# Recognition of a YwqK family antitoxin by a designed minibinder

The target was a YwqK family antitoxin from a toxin-antitoxin system of a Marinimicrobia bacterium. Its site lay toward the N-terminus, where a helix adjoined exposed β-strand backbone. Every structure here was modelled, and the verdicts reflect predicted interface quality, with no affinity measured.

Target sequence: MTVQKFVRENQYDGIIKVHYSDSQLKSMRKYSNGKKYGKHEGWWPNGNKRYTYYFKEDQSVGQHFQWHSNGQLFSLKNFKNGLESGEQKAWDQNGNLMYKYIYHDGRKYGIQGSVVCNGMNELAEQN

Starting binder, 65 residues: MKKKARSSISATKTADGKIRIELTLTLLGDDDDSDSSEEEEEEALKTMAKRLKKLIKALKKNDDQ

Backbone model:
């Protein structure tokens, strides 16, 4: 059983920081009453950010970021009450958009390379 | 070589009587095995959980005295 599991099972508050070596931060996790809350962060060994997540009572909220190890944005996801909601995007290591989709009422709209412009129209996408 | 880790653990009571844990773990690996880094972290965190249980037991015992 890890410290995280122990904190969660006993419903403690907690801050858990793990470092690579020589004081390079690897991850930071925060718990309130055993549930994830606030800002959770991770870094690559080279010191670049790897992810930034936000939680409220174990539920993903707000904008979640992930980066490639070279520092380019890998993923931007929007969450509401633990569920993907609104626009979700991902990029390759050169910063090119790989795909974009929109979640609405639990349904996924859009495909790789698709664009939704202010709800004026929805592109029909080839596969 | 024996893997080393540095750690700092504290357990305190908050004003509302809850237990707050703060843990900082630093892995002191000198190998280049990327997969072992995650396994070493997990094992270190399991070891730290055992120490944390003892610390909390002592914290609760002090409250009784």

The binder's second strand paired with the target backbone from Asp13 to His19, while its helix lay against target Thr2, Val3, Phe6 and Tyr12. Each round altered the best design so far, called the reference, and was judged against it. Mutations always refer to the binder.

## Round 1: position 53

The helix mutation p.Lys53Leu was computed to be strongly unfavorable. Binder Lys53 had rested against target Phe6, whereas the leucine variant could not be placed reliably. Lysine offers an aromatic ring a flexible hydrocarbon stem while keeping a charged tip in water, a combination leucine lacks.

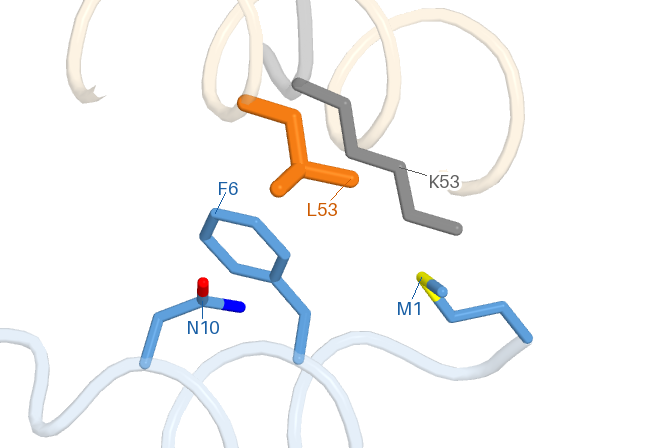
The p.Lys53Leu site with target Met1, Phe6 and Asn10; close-ups show old side chains in gray, new ones in orange and target residues in blue. Only one of the repeated predictions is pictured each time, with dashes for its possible hydrogen bonds; the text counts only contacts that most of the models share.

## Round 2: position 53

With p.Lys53Met, predicted binding was much weaker. Methionine still touched target Phe6, but the binder's distant Lys18 and Arg20 lost their contacts with target Asn33 and Asp13, respectively. Both replacements at position 53 removed a charge, which may have mattered, although the local contacts did not explain the drop.

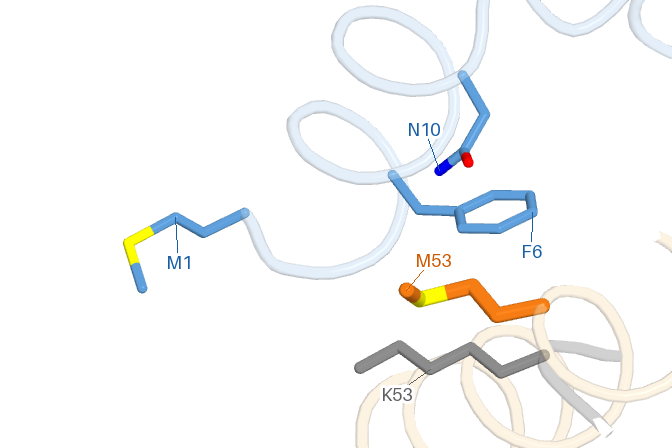
The p.Lys53Met site with target Met1, Phe6 and Asn10.

## Round 3: positions 22 and 45

The pair p.Glu22Gln and p.Leu45Trp ranked far lower. Binder Glu22, on the strand, had only grazed target Ile15, while Leu45, on the helix, had packed against target Thr2 and Val3 and made a backbone hydrogen bond to Val3. No dependable binding arrangement emerged. The bulky indole may have crowded that close approach, but it was not tested alone.

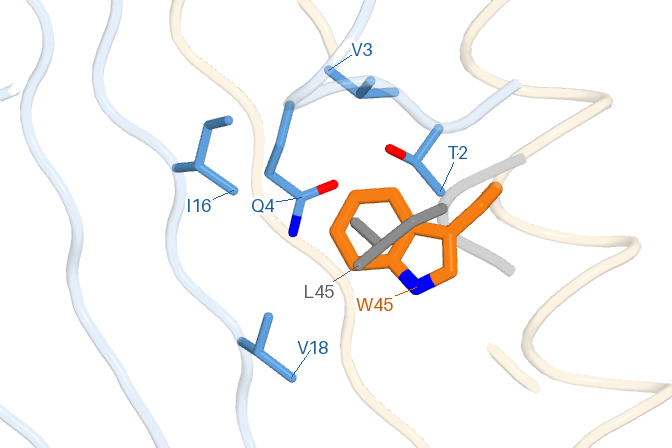
The p.Leu45Trp site with target Thr2, Val3, Gln4, Ile16 and Val18.

## Round 4: position 21

The strand mutation p.Ile21Thr scored far below the reference. Isoleucine had packed against target Val7 and Tyr12. Threonine hydrogen-bonded to Tyr12 and the Asp13 backbone but lost Val7, and as the binder shifted, its Ile19 lost both packing and strand pairing. The new polar bonds apparently could not replace a well-seated hydrocarbon side chain.

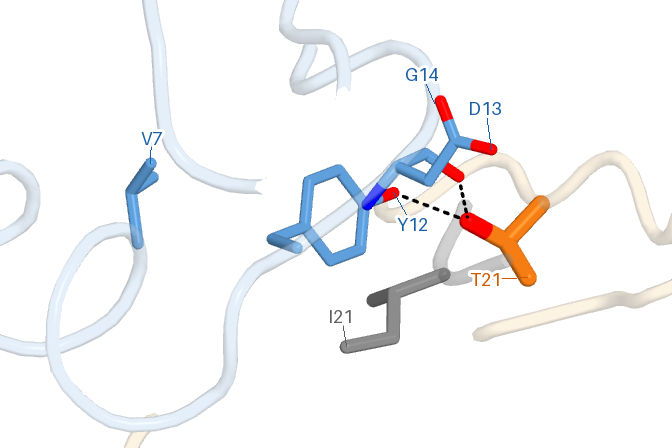
The p.Ile21Thr site with target Val7, Tyr12, Asp13 and Gly14.

## Round 5: positions 23 and 49

Together, p.Leu23Arg and p.Ala49Glu were computed to be highly unfavorable. Binder Leu23 on the strand and Ala49 on the helix had both touched target Val3, and the variant's position on the target was uncertain. Placing charges beside a nonpolar side chain probably carried a desolvation cost, though their shares could not be separated.

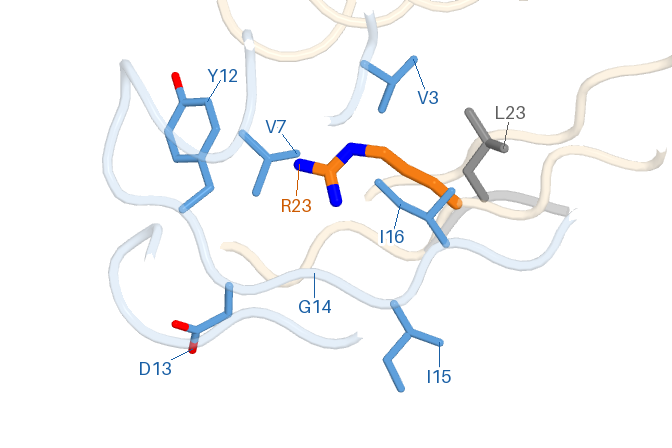
The p.Leu23Arg variant laid onto the earlier pose, with target Val3, Val7, Ile15 and Ile16 among the residues drawn.

## Round 6: positions 19 and 42

Predicted binding was far weaker with p.Ile19Met and p.Glu42Asp. Binder Ile19 had packed against target Tyr12 and paired with the Asp13 backbone; methionine kept no consistent contact, and the binder moved. Helix position 42 merely brushed the target's N-terminus before and after. Losing a β-branched residue, well suited to strands, was the likelier cause.

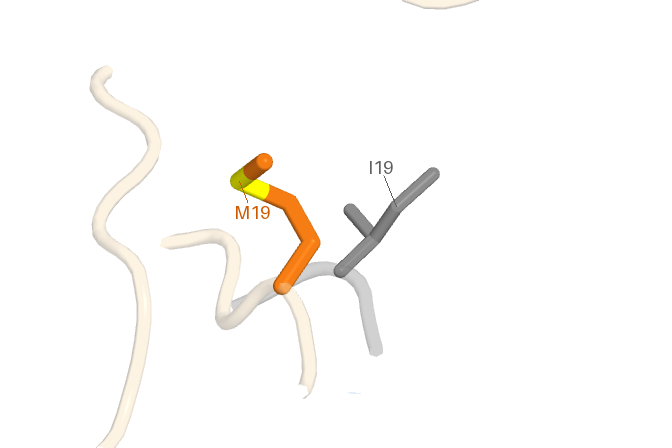
The p.Ile19Met site, with the old binder laid onto the new pose and no target residue near enough to draw.

## Round 7: position 18

The strand mutation p.Lys18Arg ranked higher. Lysine had hydrogen-bonded to target Asn33, whereas arginine lay against target Asp13 and formed a salt bridge with it. Its broad guanidinium group suits a carboxylate and plausibly secured this end of the paired strand. The variant became the reference.

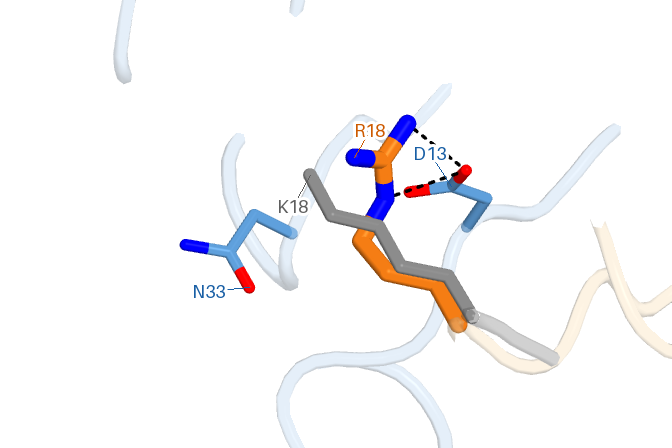
The p.Lys18Arg site with target Asp13 and Asn33.

## Round 8: positions 21, 22, 23 and 28

A variant combining p.Ile21Thr, p.Glu22Trp, p.Leu23Ile and p.Leu28Phe scored well below the new reference. Binder Trp22 packed against target Ile15, Ile23 exchanged target Val3 for Phe6 and Tyr12, and Phe28, in a loop, just reached target Tyr20. However, Thr21 again lacked the Val7 contact, the binder shifted, and its Ile19 let go. The resemblance to round 4 suggested that threonine contributed.

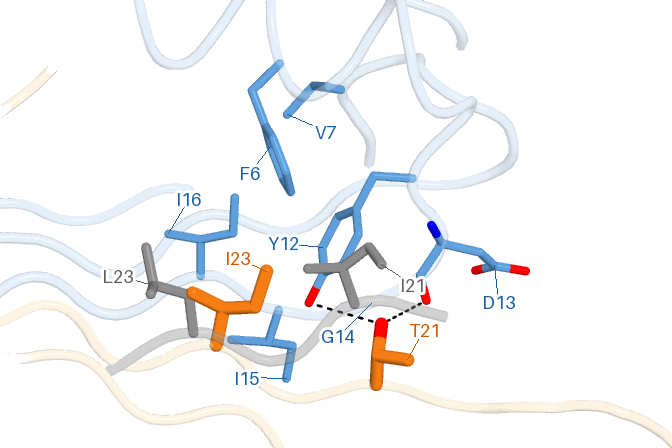
The p.Ile21Thr and p.Leu23Ile sites, with target Phe6, Val7, Tyr12 and Ile16 among the residues drawn.

## Round 9: position 21

On its own, p.Ile21Tyr made predicted binding much weaker. Tyrosine preserved backbone pairing with target Asp13 and Ile15 and packed against Tyr12, but it lost Val7, and binder Ile19 again disengaged. A small and a large hydroxyl-bearing residue had thus fared similarly, suggesting a need for an aliphatic side chain able to meet Val7.

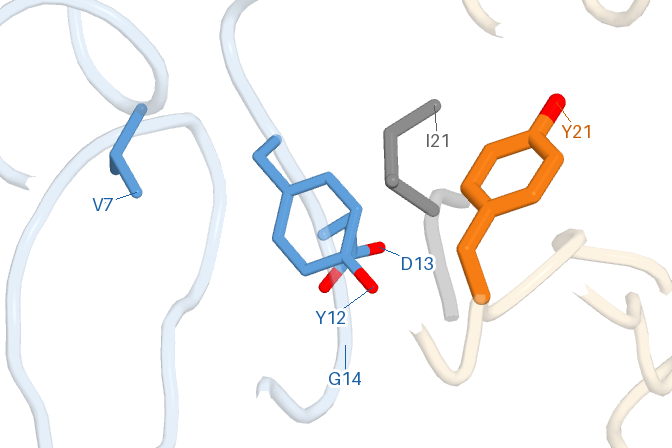
The p.Ile21Tyr site with target Val7, Tyr12, Asp13 and Gly14.

## Round 10: positions 24 and 48

The combination of p.Thr24Asp and p.Met48Ala was computed to be favorable. On the strand, Thr24 had only skimmed target Lys17 and His19, while aspartate hydrogen-bonded to His19. Helix position 48 stayed at the fringe of target Val3. Binder Leu27 also gained backbone pairing with target Ser21, though Thr26 lost its contact there. A carboxylate near histidine and lysine offered a plausible explanation, but neither mutation was isolated. Both entered the reference.

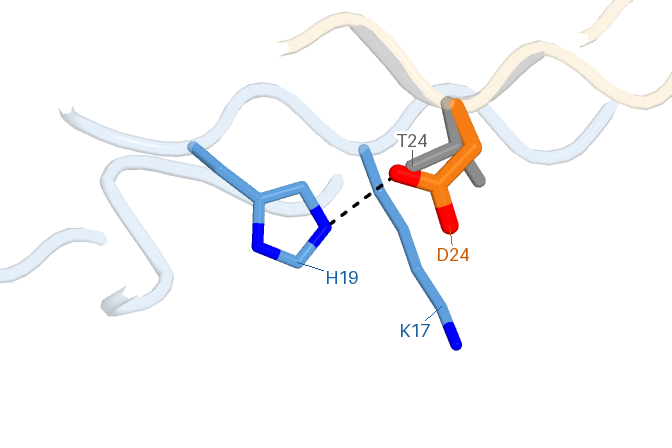
The p.Thr24Asp site with target Lys17 and His19.

## Round 11: positions 18, 21, 22 and 23

The strand mutations p.Arg18Tyr, p.Ile21Leu, p.Glu22Lys and p.Leu23Pro together ranked far lower. The modelling gave no trustworthy placement. Tyrosine could not reproduce the salt bridge to target Asp13, and proline lacks the amide hydrogen needed to continue Leu23's backbone pairing with target Ile15 and Lys17. Either could have been damaging, obscuring any effect at positions 21 and 22.

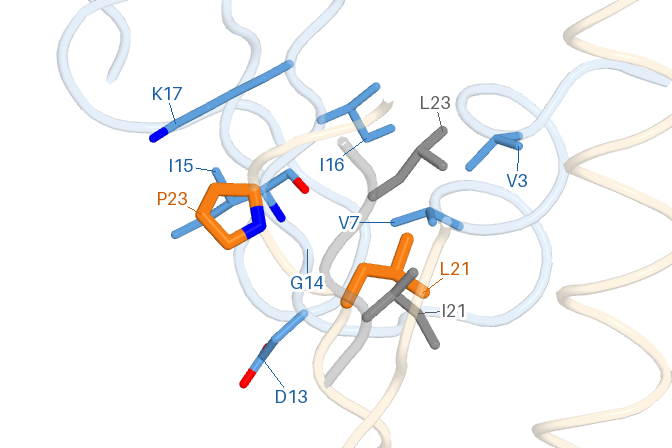
The variant with p.Leu23Pro and p.Ile21Leu laid onto the earlier pose, with target Val3, Val7, Ile15 and Lys17 among the residues drawn.

## Round 12: positions 21 and 31

With p.Ile21Leu and p.Asp31Ser, the design scored about level with the reference. Leucine retained target Val7, Tyr12 and the strand pairing, and it reached Phe6 as binder Leu52 lost that contact. Loop position 31 had no lasting contact in either form. One aliphatic residue seemingly stood in for another, and the reference was kept.

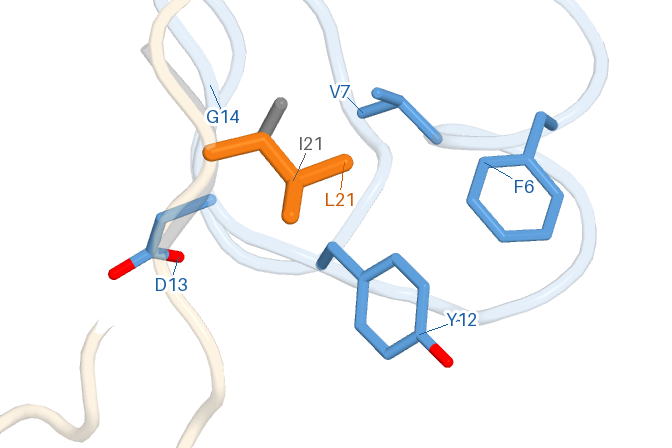
The p.Ile21Leu site with target Phe6, Val7, Tyr12, Asp13 and Gly14.

## Round 13: positions 19 and 25

Introducing p.Ile19Leu and p.Leu25Asp was computed to be very unfavorable. These strand residues had packed against target Tyr12 and Val18, respectively, and both had paired with the target backbone. The variant had no well-defined binding mode. Aspartate is a poor strand former and a poor partner for valine, although the loss of β-branching at position 19 may also have counted.

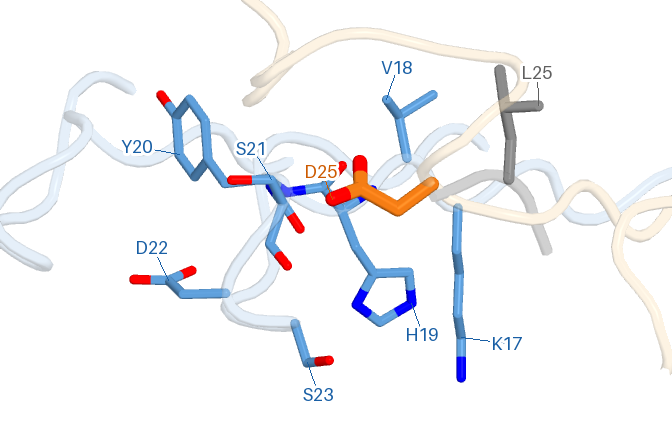
The p.Leu25Asp variant laid onto the earlier pose, with target Lys17, Val18, His19 and Tyr20 among the residues drawn.

## Round 14: positions 23, 31, 46 and 49

The set p.Leu23Tyr, p.Asp31Asn, p.Lys46Met and p.Ala49Gln scored far below the reference. Tyr23 kept leucine's contacts with target Val3 and Ile16, and position 31 remained detached. On the helix, Met46 lost target Met1 and Thr2, and Gln49 lost Thr2 and Val3. Binder Glu41's salt bridge to target Lys26 and Leu45's backbone bond to Val3 also disappeared. Larger residues at 23 or 49 may have displaced the helix.

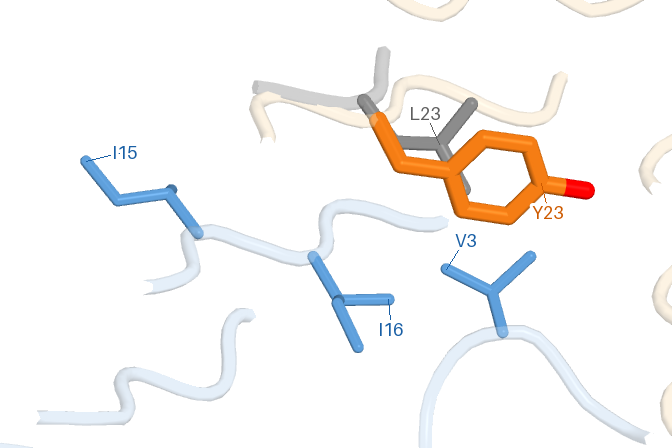
The p.Leu23Tyr site with target Val3, Ile15 and Ile16.

## Round 15: positions 13, 37, 52 and 56

Predicted binding was stronger with p.Lys13Arg, p.Ser37Ile, p.Leu52Ala and p.Ile56Val. Position 13, on the first strand, and position 37, on the helix, made no persistent target contact before or after. Further along the helix, the smaller Ala52 and Val56 still packed against target Phe6, and Val56 retained Tyr12, which binder Ile21 lost. Less bulk may have eased the fit around Phe6, but the contacts did not account for the gain. All four mutations were carried forward.

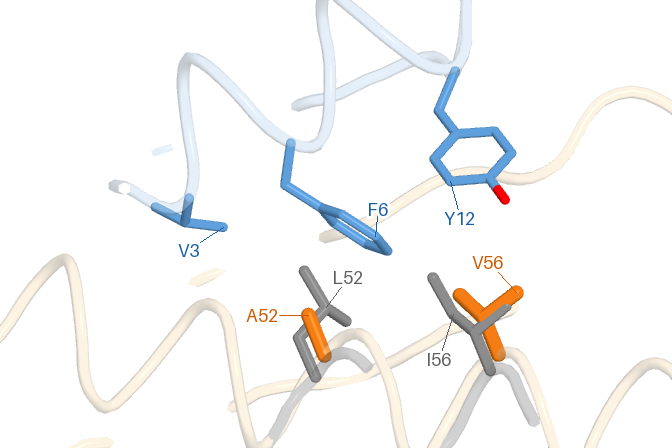
The p.Ile56Val and p.Leu52Ala sites with target Val3, Phe6 and Tyr12.

## Round 16: positions 21 and 36

The pair p.Ile21Leu and p.Ser36Asp left the ranking essentially unchanged. Leucine added target Phe6 and Tyr12 to the Val7 contact. Helix position 36 stayed clear of the target, while binder Ile37 reached target Tyr20 and Lys26. The extra packing brought no computed advantage, and neither mutation was adopted.

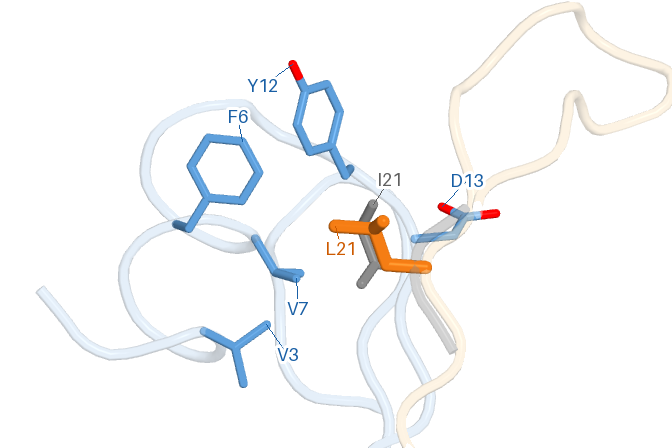
The p.Ile21Leu site with target Val3, Phe6, Val7, Tyr12 and Asp13.

## The resulting design

The best design came from round 15 and carried p.Lys13Arg, p.Lys18Arg, p.Thr24Asp, p.Ser37Ile, p.Met48Ala, p.Leu52Ala and p.Ile56Val. It ranked far higher than the starting binder, and its interface was predicted with confidence.

Final sequence: MKKKARSSISATRTADGRIRIELDLTLLGDDDDSDSIEEEEEEALKTAAKRAKKLVKALKKNDDQ

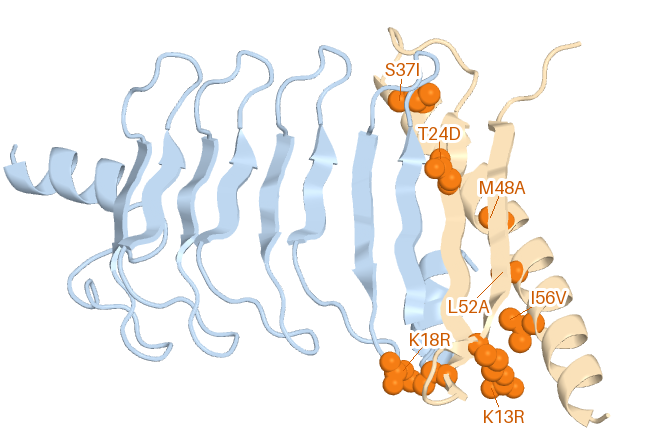
The whole final complex, with the target in pale blue, the binder in pale orange and side chains differing from the start as orange spheres.

## What the predictions favored

The predictions favored an unbroken binder strand paired with the target from Asp13 to Ser21. Its nonpolar anchors were Ile19 against target Tyr12, isoleucine or leucine at 21 against Val7, Leu23 against Val3 and Ile16, and Leu25 and Leu27 against Val18. Charged residues suited its polar partners, with Arg18 at target Asp13 and, less certainly, Asp24 at target His19.

On the binder helix, the preferred arrangement placed Leu45 and a small Ala49 against the target's N-terminus and Glu41 beside target Lys26. Binder Ala52, Lys53 and Val56 met target Phe6, although the two smaller residues were tested only within a group.

The clearest changes to avoid were threonine or tyrosine at binder position 21 and leucine or methionine at 53. Evidence from combined mutations also argued against replacing Ile19, putting proline at 23, introducing charge at 23, 25 or 49, and adding bulk at 23, 45 or 49. New contacts did not compensate in the modelled complexes when the strand's existing anchors were lost.